Point mutants of a minibinder against phosphoglycerate mutase

Target, phosphoglycerate mutase from leotiomyceta: MVMNPKPLDSCCPHDSPILYLIRHGEKPPKQPDGEDGPGLSAQGIDRAQGLVQVFGRSSQYDIGYIIAQKPHKHDKETRPYLTVTPLAESLKPYGVPFNSTIDRDDVDKVADAVHDYIKGKGDFVGKGNVLICWEHDTLEKVAKAIGVEDVPDYPGSRFDLIWTIEPPYKKIDSITSENVPGLDDNNPSIPS

Starting binder: SMLTILENARIMAVAMGKIEALQAAGLDSPKNPDYKEARKTFDAAYDSFIDVVAYEERRERGE

Predicted complex (target, then binder):
Amino acid sequence: MVMNPKPLDSCCPHDSPILYLIRHGEKPPKQPDGEDGPGLSAQGIDRAQGLVQVFGRSSQYDIGYIIAQKPHKHDKETRPYLTVTPLAESLKPYGVPFNSTIDRDDVDKVADAVHDYIKGKGDFVGKGNVLICWEHDTLEKVAKAIGVEDVPDYPGSRFDLIWTIEPPYKKIDSITSENVPGLDDNNPSIPS
Amino acid sequence: SMLTILENARIMAVAMGKIEALQAAGLDSPKNPDYKEARKTFDAAYDSFIDVVAYEERRERGE
Repeated sequence: MVMNPKPLDSCCPHDSPILYLIRHGEKPPKQPDGEDGPGLSAQGIDRAQGLVQVFGRSSQYDIGYIIAQKPHKHDKETRPYLTVTPLAESLKPYGVPFNSTIDRDDVDKVADAVHDYIKGKGDFVGKGNVLICWEHDTLEKVAKAIGVEDVPDYPGSRFDLIWTIEPPYKKIDSITSENVPGLDDNNPSIPS
Repeated sequence: SMLTILENARIMAVAMGKIEALQAAGLDSPKNPDYKEARKTFDAAYDSFIDVVAYEERRERGE
């Protein structure tokens, strides 16, 4: 047997990352004037902190890449970025890149970023999984752009669902809860 | 820096907890000094966080 790398090993679905798609954390209450408030609610901020443990270095999720909806200076909608930033900072010492450069509606660019990661830009060592954080209406479109053929609705009343997409990325393989302690202990059954 | 980002997140969490507690009690008037101070604290931490984001966006312009 020659020592040459096998092309099949480099493109085998067994070696390809799992994709975890999540919504941003909970929205703040409306301000007294009826306008939406910026950022996250107290519960959403607690969720962001809790994700450090849920998806962290010691978790089974083995996160190797984080993609979050791009925040904008003149837009108070920074929620996906705020949701995963504590996690991203905690993983930075381990070389986990954080991509927050893709605008909400540029879902094809999310698919491209995933494909670039899969192709192993020479630093695909470790073969960690991908976490994607978006607002829920567009998260369905992200899944479709990745290649998922039958995308369920992400319920507007939930903030804790993880859509798991395994190679070859044609379906949602499971929907589970982040199970953040103190936040998700009594959540309703996950819709089918 | 990591400390700045995590510290702003903690400041935002404490301030938002106060805002929500006051709202639940019906004490979320802009004239209430406790509500006004909690809102000011949250907004300052949020604006500080946004400044970091704006800096990173400027570094990545060209999209």

The site on the target had a helical part and a loop part. The helices supplied A42, I45 and D46 in one stretch, and T78, Y81, L82, T85, P86 and E89 in another. The loops supplied a proline-rich segment from P28 to P32, the segment from P38 to S41, and residues around P71 and K73. All structures here were modelled and all effects on binding were computed from them, with nothing measured.

The starting binder met this site mainly through two helices. On helix 1, I5 and L6 lay by target T85, P86 and E89, while A13, M16, E20 and Q23 ran from target I45 past A42 to P29. On helix 2, Y35 touched target P32, and Y46, F49, I50 and V53 covered the region around target T78, Y81 and L82. Each mutant was built on and compared with the reference, meaning the best design up to that point.

1. Here I50M was examined, and predicted binding to the target was essentially unaffected. On helix 2, binder I50 had rested against target K73 and T78. The methionine stayed on T78 and traded K73 for P71. Nearby, binder F42 gained contact with target P38, while binder Y46 lost contact with target L82. One hydrophobic side chain had replaced another of similar volume, and the gains and losses probably cancelled. The starting binder remained the reference.

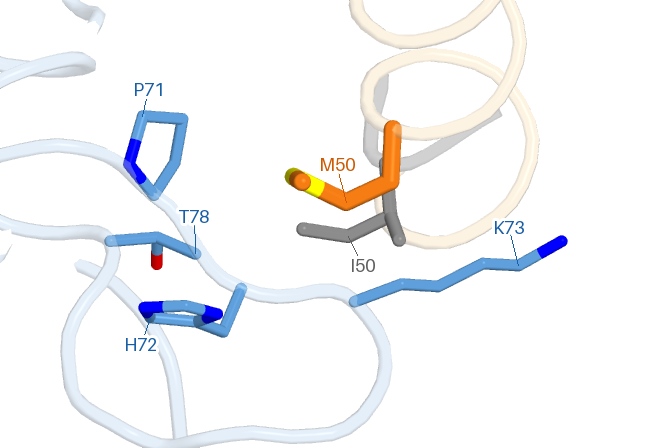
Binder mutation I50M, with the old side chain in gray, the new one in orange, and target P71, H72, K73 and T78 in blue. Here and below, any dashes link polar atoms that lie close in one sampled model; some don't hold up in repeat predictions, and the text doesn't count them.

2. Note on E57L: predicted binding went down. Binder E57, late in helix 2, had only grazed target P71, and the leucine mutant could not be placed reliably on the target. So faint a contact did not explain the loss. A charged side chain may suit this peripheral position better than a hydrophobic one, and E57 was kept.

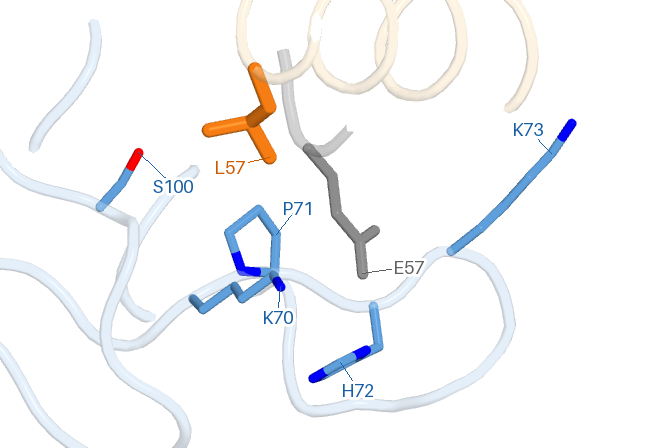
Binder mutation E57L with target K70, P71, H72, K73 and S100.

3. Seemingly, the I5M mutant's computed affinity was lower than that of the reference. Binder I5, early in helix 1, had sat against target T85 and E89. With methionine the model gave no trustworthy arrangement of the complex, so no new contacts could be read. Methionine may have added flexibility without offering these polar neighbours a strong interaction in return. The mutation was dropped.

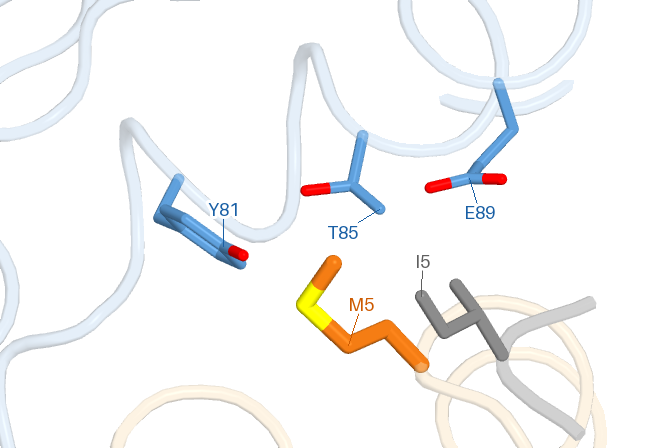
Binder mutation I5M, laid onto the reference pose, with target Y81, T85 and E89.

4. The Y35W mutant of the binder roughly kept its predicted affinity. Binder Y35 on helix 2 had leaned on target P32, and the tryptophan did the same. Elsewhere, binder Q23 picked up a hydrogen bond to the backbone of target K30. Aromatic rings commonly pair well with proline, and either ring appeared sufficient to cover this one. The reference kept Y35.

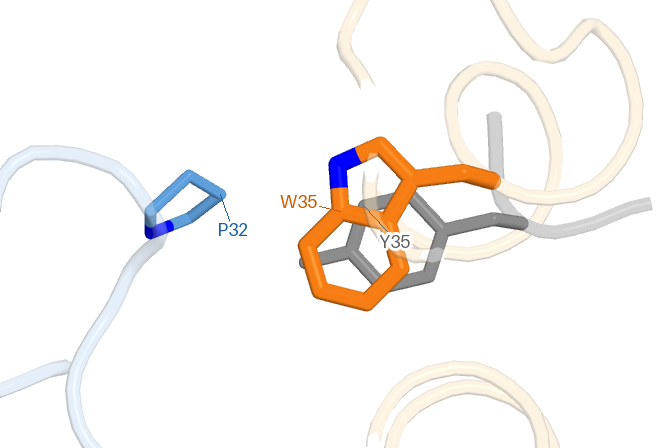
Binder mutation Y35W beside target P32.

5. Here F49R was examined, and modelled binding was greatly diminished. Binder F49 on helix 2 had been seated against target Y81, L82 and T85, whereas the arginine mutant had no dependable placement. The likely cause was that a largely nonpolar patch lost its aromatic partner and was offered a charge, which is costly to remove from water. F49 stayed.

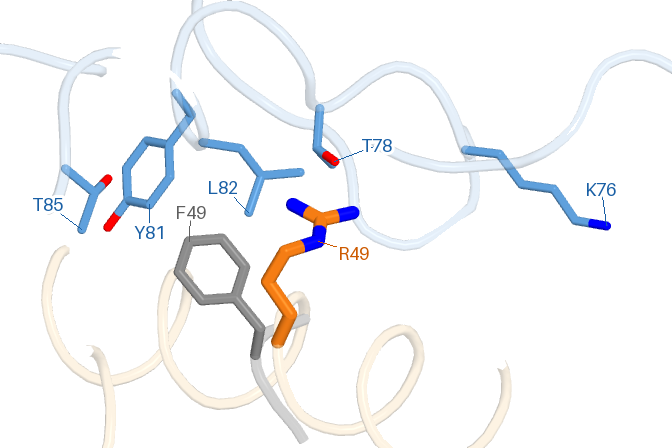
Binder mutation F49R, laid onto the reference pose, with target K76, T78, Y81, L82 and T85.

6. Note on F42I: computed binding went down. Binder F42 on helix 2 had made only glancing contact with target P38, L40 and I45, and the mutant complex was too uncertain to interpret. Those light contacts gave no clear explanation. The ring may have filled space or supported the binder's own helices in a way that the shorter, branched isoleucine could not. The mutation was not carried forward.

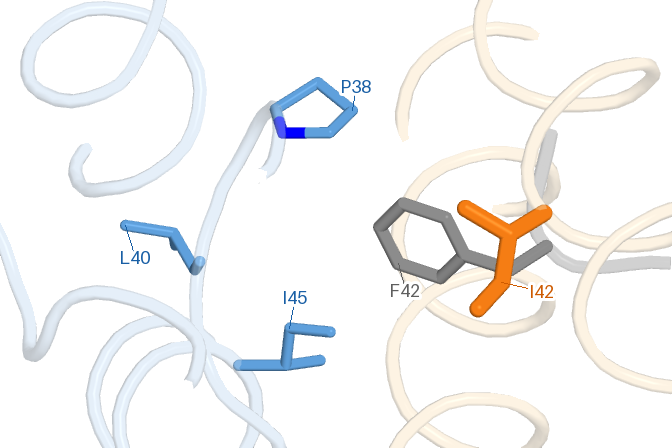
Binder mutation F42I, overlaid on the reference pose, with target P38, L40 and I45.

7. The V53E mutant's predicted affinity, compared with that of the reference, was far lower. Binder V53, one helical turn beyond F49, had pressed against target Y81. No convincing bound arrangement emerged with glutamate. A carboxylate was probably a poor substitute for a small hydrophobic group next to the tyrosine ring, which echoed the result of placing a charge at binder position 49. V53 was retained.

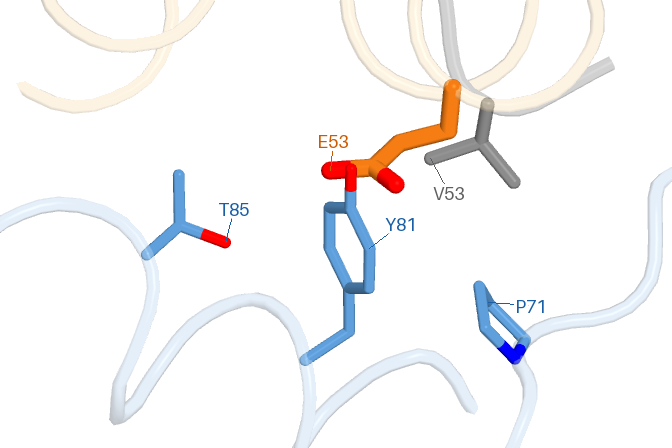
Binder mutation V53E, overlaid on the reference pose, with target P71, Y81 and T85.

8. The A9M mutant gained a great deal of predicted affinity. On helix 1, binder A9 had scarcely reached target I45 and Q49, whereas the methionine lay against target L82, T85 and P86. Some contacts lapsed elsewhere: binder I5 with target E89, binder Y46 with target L82, and binder F49 with target T85. The improvement despite these losses suggested that alanine had left room for more nonpolar bulk, though it did not show that methionine's particular contacts were required. A9M became the reference.

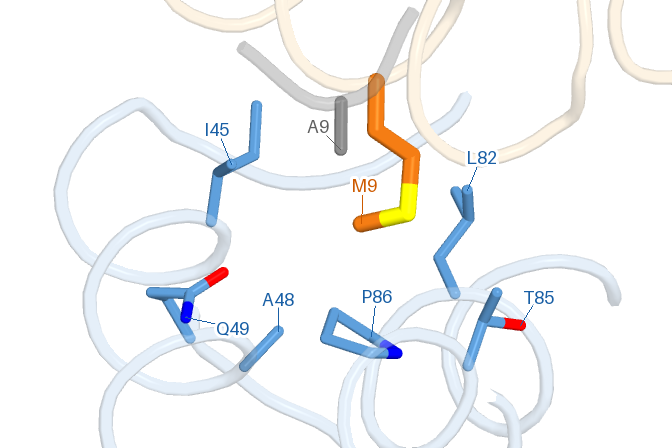
Binder mutation A9M among target I45, A48, Q49, L82, T85 and P86.

9. Here E20F was examined on the A9M background, and expected binding was sharply diminished. Binder E20 on helix 1 had touched target P29 and A42 and formed a hydrogen bond to the A42 backbone. The phenylalanine mutant could not be positioned with confidence. A carboxylate is a good partner for an exposed backbone amide at the start of a helix, where A42 sat. Phenylalanine could not make that bond, which plausibly accounted for the drop, perhaps together with its bulk. E20 was kept.

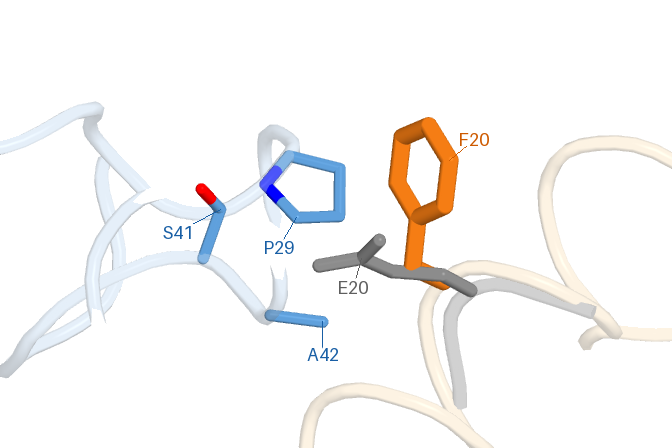
Binder mutation E20F, laid onto the reference pose, with target P29, S41 and A42.

10. Note on M16F: predicted binding went far down. Binder M16 on helix 1 had fitted against target P28, S41 and A42, and the mutant yielded no reliable complex. Both side chains are hydrophobic, so shape was the more likely issue. A flexible methionine can bend along an uneven surface where a broad, rigid ring may not fit. The reference was unchanged.

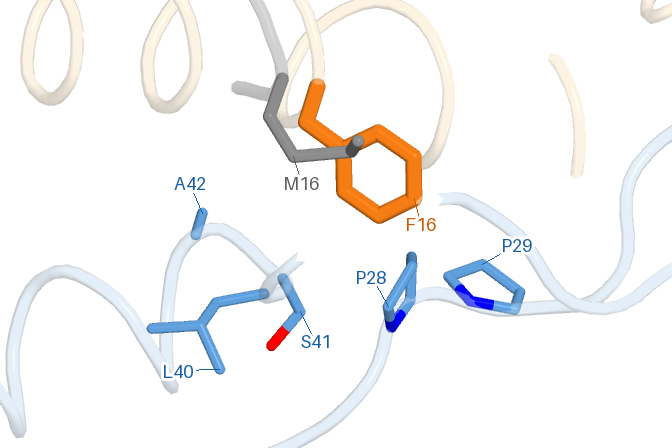
Binder mutation M16F with target P28, P29, L40, S41 and A42.

11. Seemingly, the A13R mutant's modelled affinity was higher than that of the reference. Binder A13 on helix 1 had contacted only target I45. The arginine kept that contact, extended along target A42 and D46, hydrogen-bonded to the A42 backbone and formed a salt bridge with D46. Its aliphatic stem apparently served the nonpolar surface while its charged tip reached an acid beyond the range of alanine. A9M/A13R became the reference.

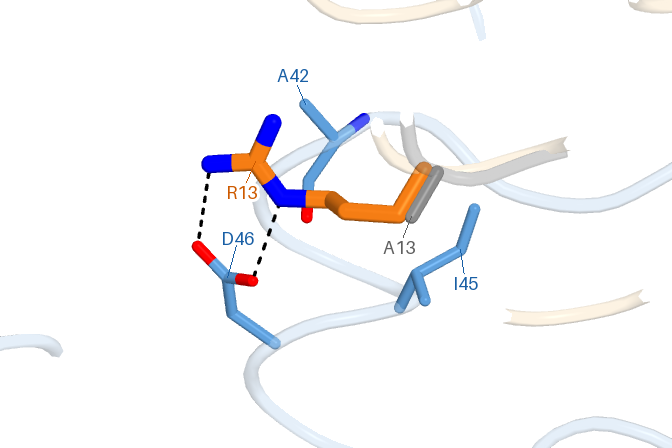
Binder mutation A13R beside target A42, I45 and D46.

12. The I5K mutant gained computed affinity. In the current reference, binder I5 had lain against target Y81 and T85. Lysine preserved those contacts and added a hydrogen bond to Y81 and a salt bridge with target E89. Binder Y46, F49 and I50 also gained contact with target G39, T85 and T78, respectively, and binder R59 no longer sat close to the like charge of target K92. Since the similarly long but uncharged methionine had fared worse here, albeit on an earlier background, the amino group was the probable source of the benefit. I5K/A9M/A13R became the reference.

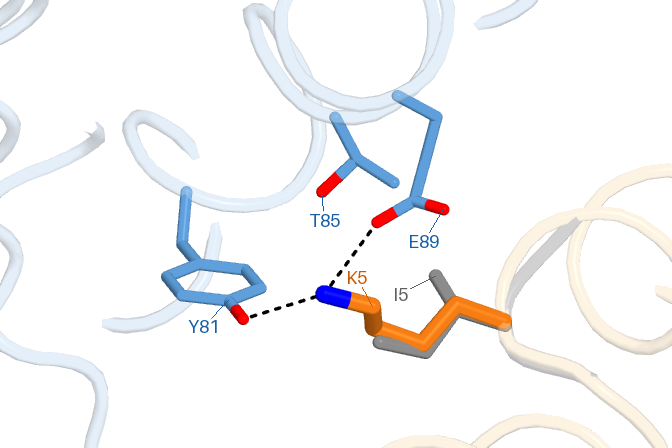
Binder mutation I5K beside target Y81, T85 and E89.

13. Here Y46L was examined, and predicted binding was largely unaffected. Binder Y46 on helix 2 had covered target P38, G39 and T78, with hydrogen bonds to T78 and to the backbone of target D75. Leucine held only the P38 contact. However, binder M12 now met target L82, and binder D51 formed a salt bridge with target K73. These gains may have compensated, or the tyrosine's hydrogen bonds may have been worth little more than bonds to water. The reference kept Y46.

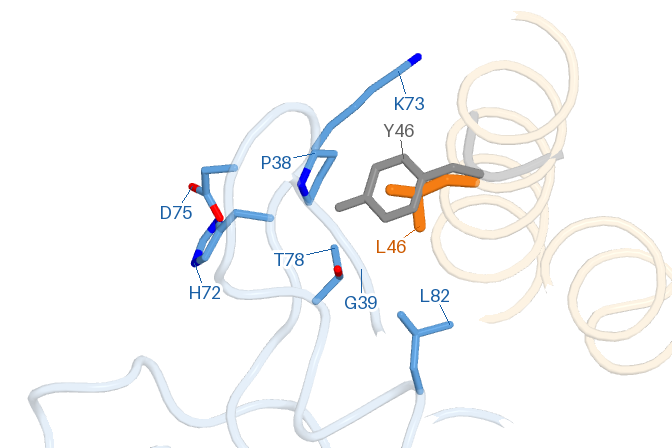
Binder mutation Y46L with target P38, G39, H72, K73, D75, T78 and L82.

14. Note on L6Q: modelled binding stayed about where it was. Binder L6 on helix 1 had rested on target P86 and E89. Glutamine maintained both contacts and added a hydrogen bond to E89. The new bond probably just offset the loss of hydrophobic character and the cost of taking an amide out of water. The mutation was not adopted.

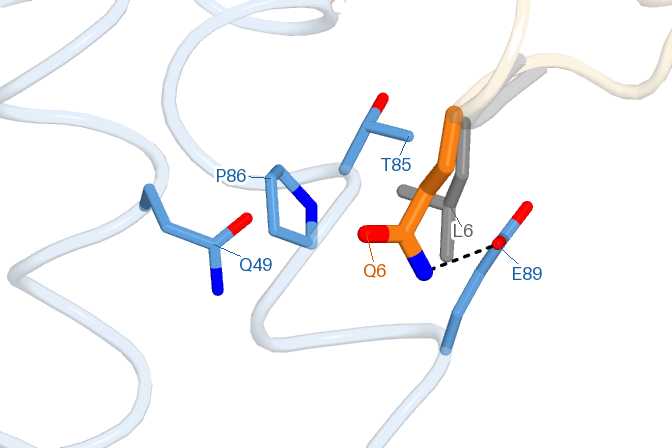
Binder mutation L6Q with target Q49, T85, P86 and E89.

15. The Q23R mutant's predicted affinity seemed about the same as that of the reference. Binder Q23 on helix 1 had touched target P29, and arginine did so too while adding a hydrogen bond to the backbone of target K30. Unlike the arginine at binder position 13, it formed no salt bridge, and a bond to a loop at the rim of the site may have counted for little. Q23 stayed.

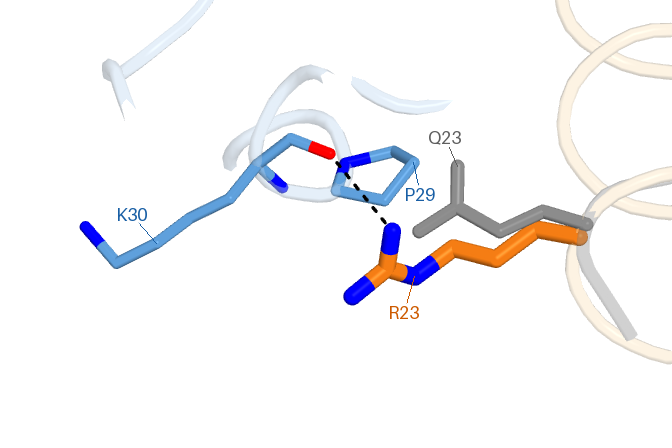
Binder mutation Q23R beside target P29 and K30.

16. The M9V mutant more or less kept its computed affinity. Binder M9 had engaged target L82, T85 and P86, but valine only brushed target I45 and L82, and binder K5 lost its contact with target T85. The contacts did not explain why valine matched methionine when alanine had ranked far below it. Modest extra hydrophobic bulk may have been enough, or binder K5 and R13, absent from the earlier comparison, may have reduced the dependence on this position. M9 was retained.

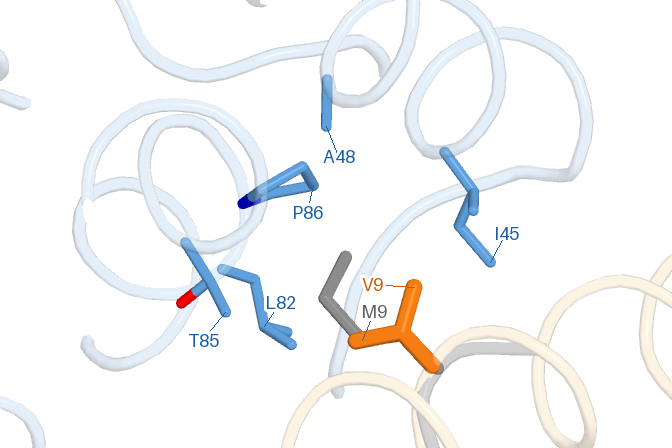
Binder mutation M9V among target I45, A48, L82, T85 and P86.

The best design overall was I5K/A9M/A13R, which ranked far above the starting binder in predicted binding and had a confidently modelled interface.

Final binder: SMLTKLENMRIMRVAMGKIEALQAAGLDSPKNPDYKEARKTFDAAYDSFIDVVAYEERRERGE

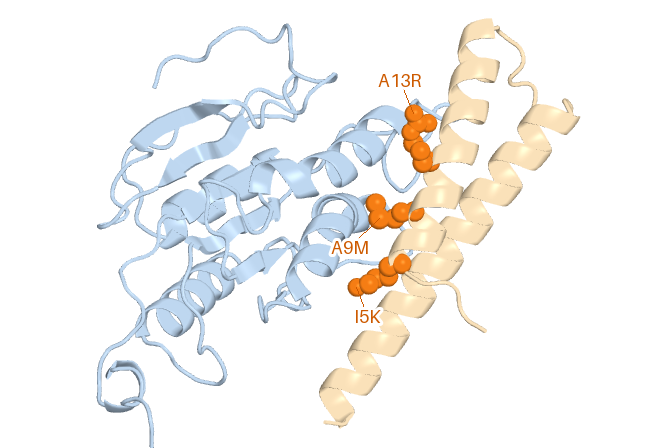
The whole final complex, with the target in pale blue, the binder in pale orange, and the side chains of I5K/A9M/A13R as orange spheres.

For this target, the predictions favored a hydrophobic centre flanked by well-placed charges. At the centre, binder F49 and V53 and a nonpolar residue larger than alanine at position 9 faced the target helix bearing Y81, L82, T85 and P86. Methionine at position 9 gave the largest predicted gain, although valine did about as well in the final background. On the flanks, the predictions favored long basic side chains within reach of target acids, with binder K5 at target E89 and binder R13 at target D46. Around target A42, they favored keeping the binder's flexible M16 and hydrogen-bonding E20.

The predictions went most strongly against arginine at binder position 49, glutamate at 53, and phenylalanine at 16 or 20. They also disfavored I5M, F42I and E57L, even though F42 and E57 had hardly touched the target when they were replaced. I50M, Y35W, Y46L, L6Q and Q23R were each tolerated without benefit, so an added hydrogen bond at the edge of the site was not by itself a reason to expect tighter binding.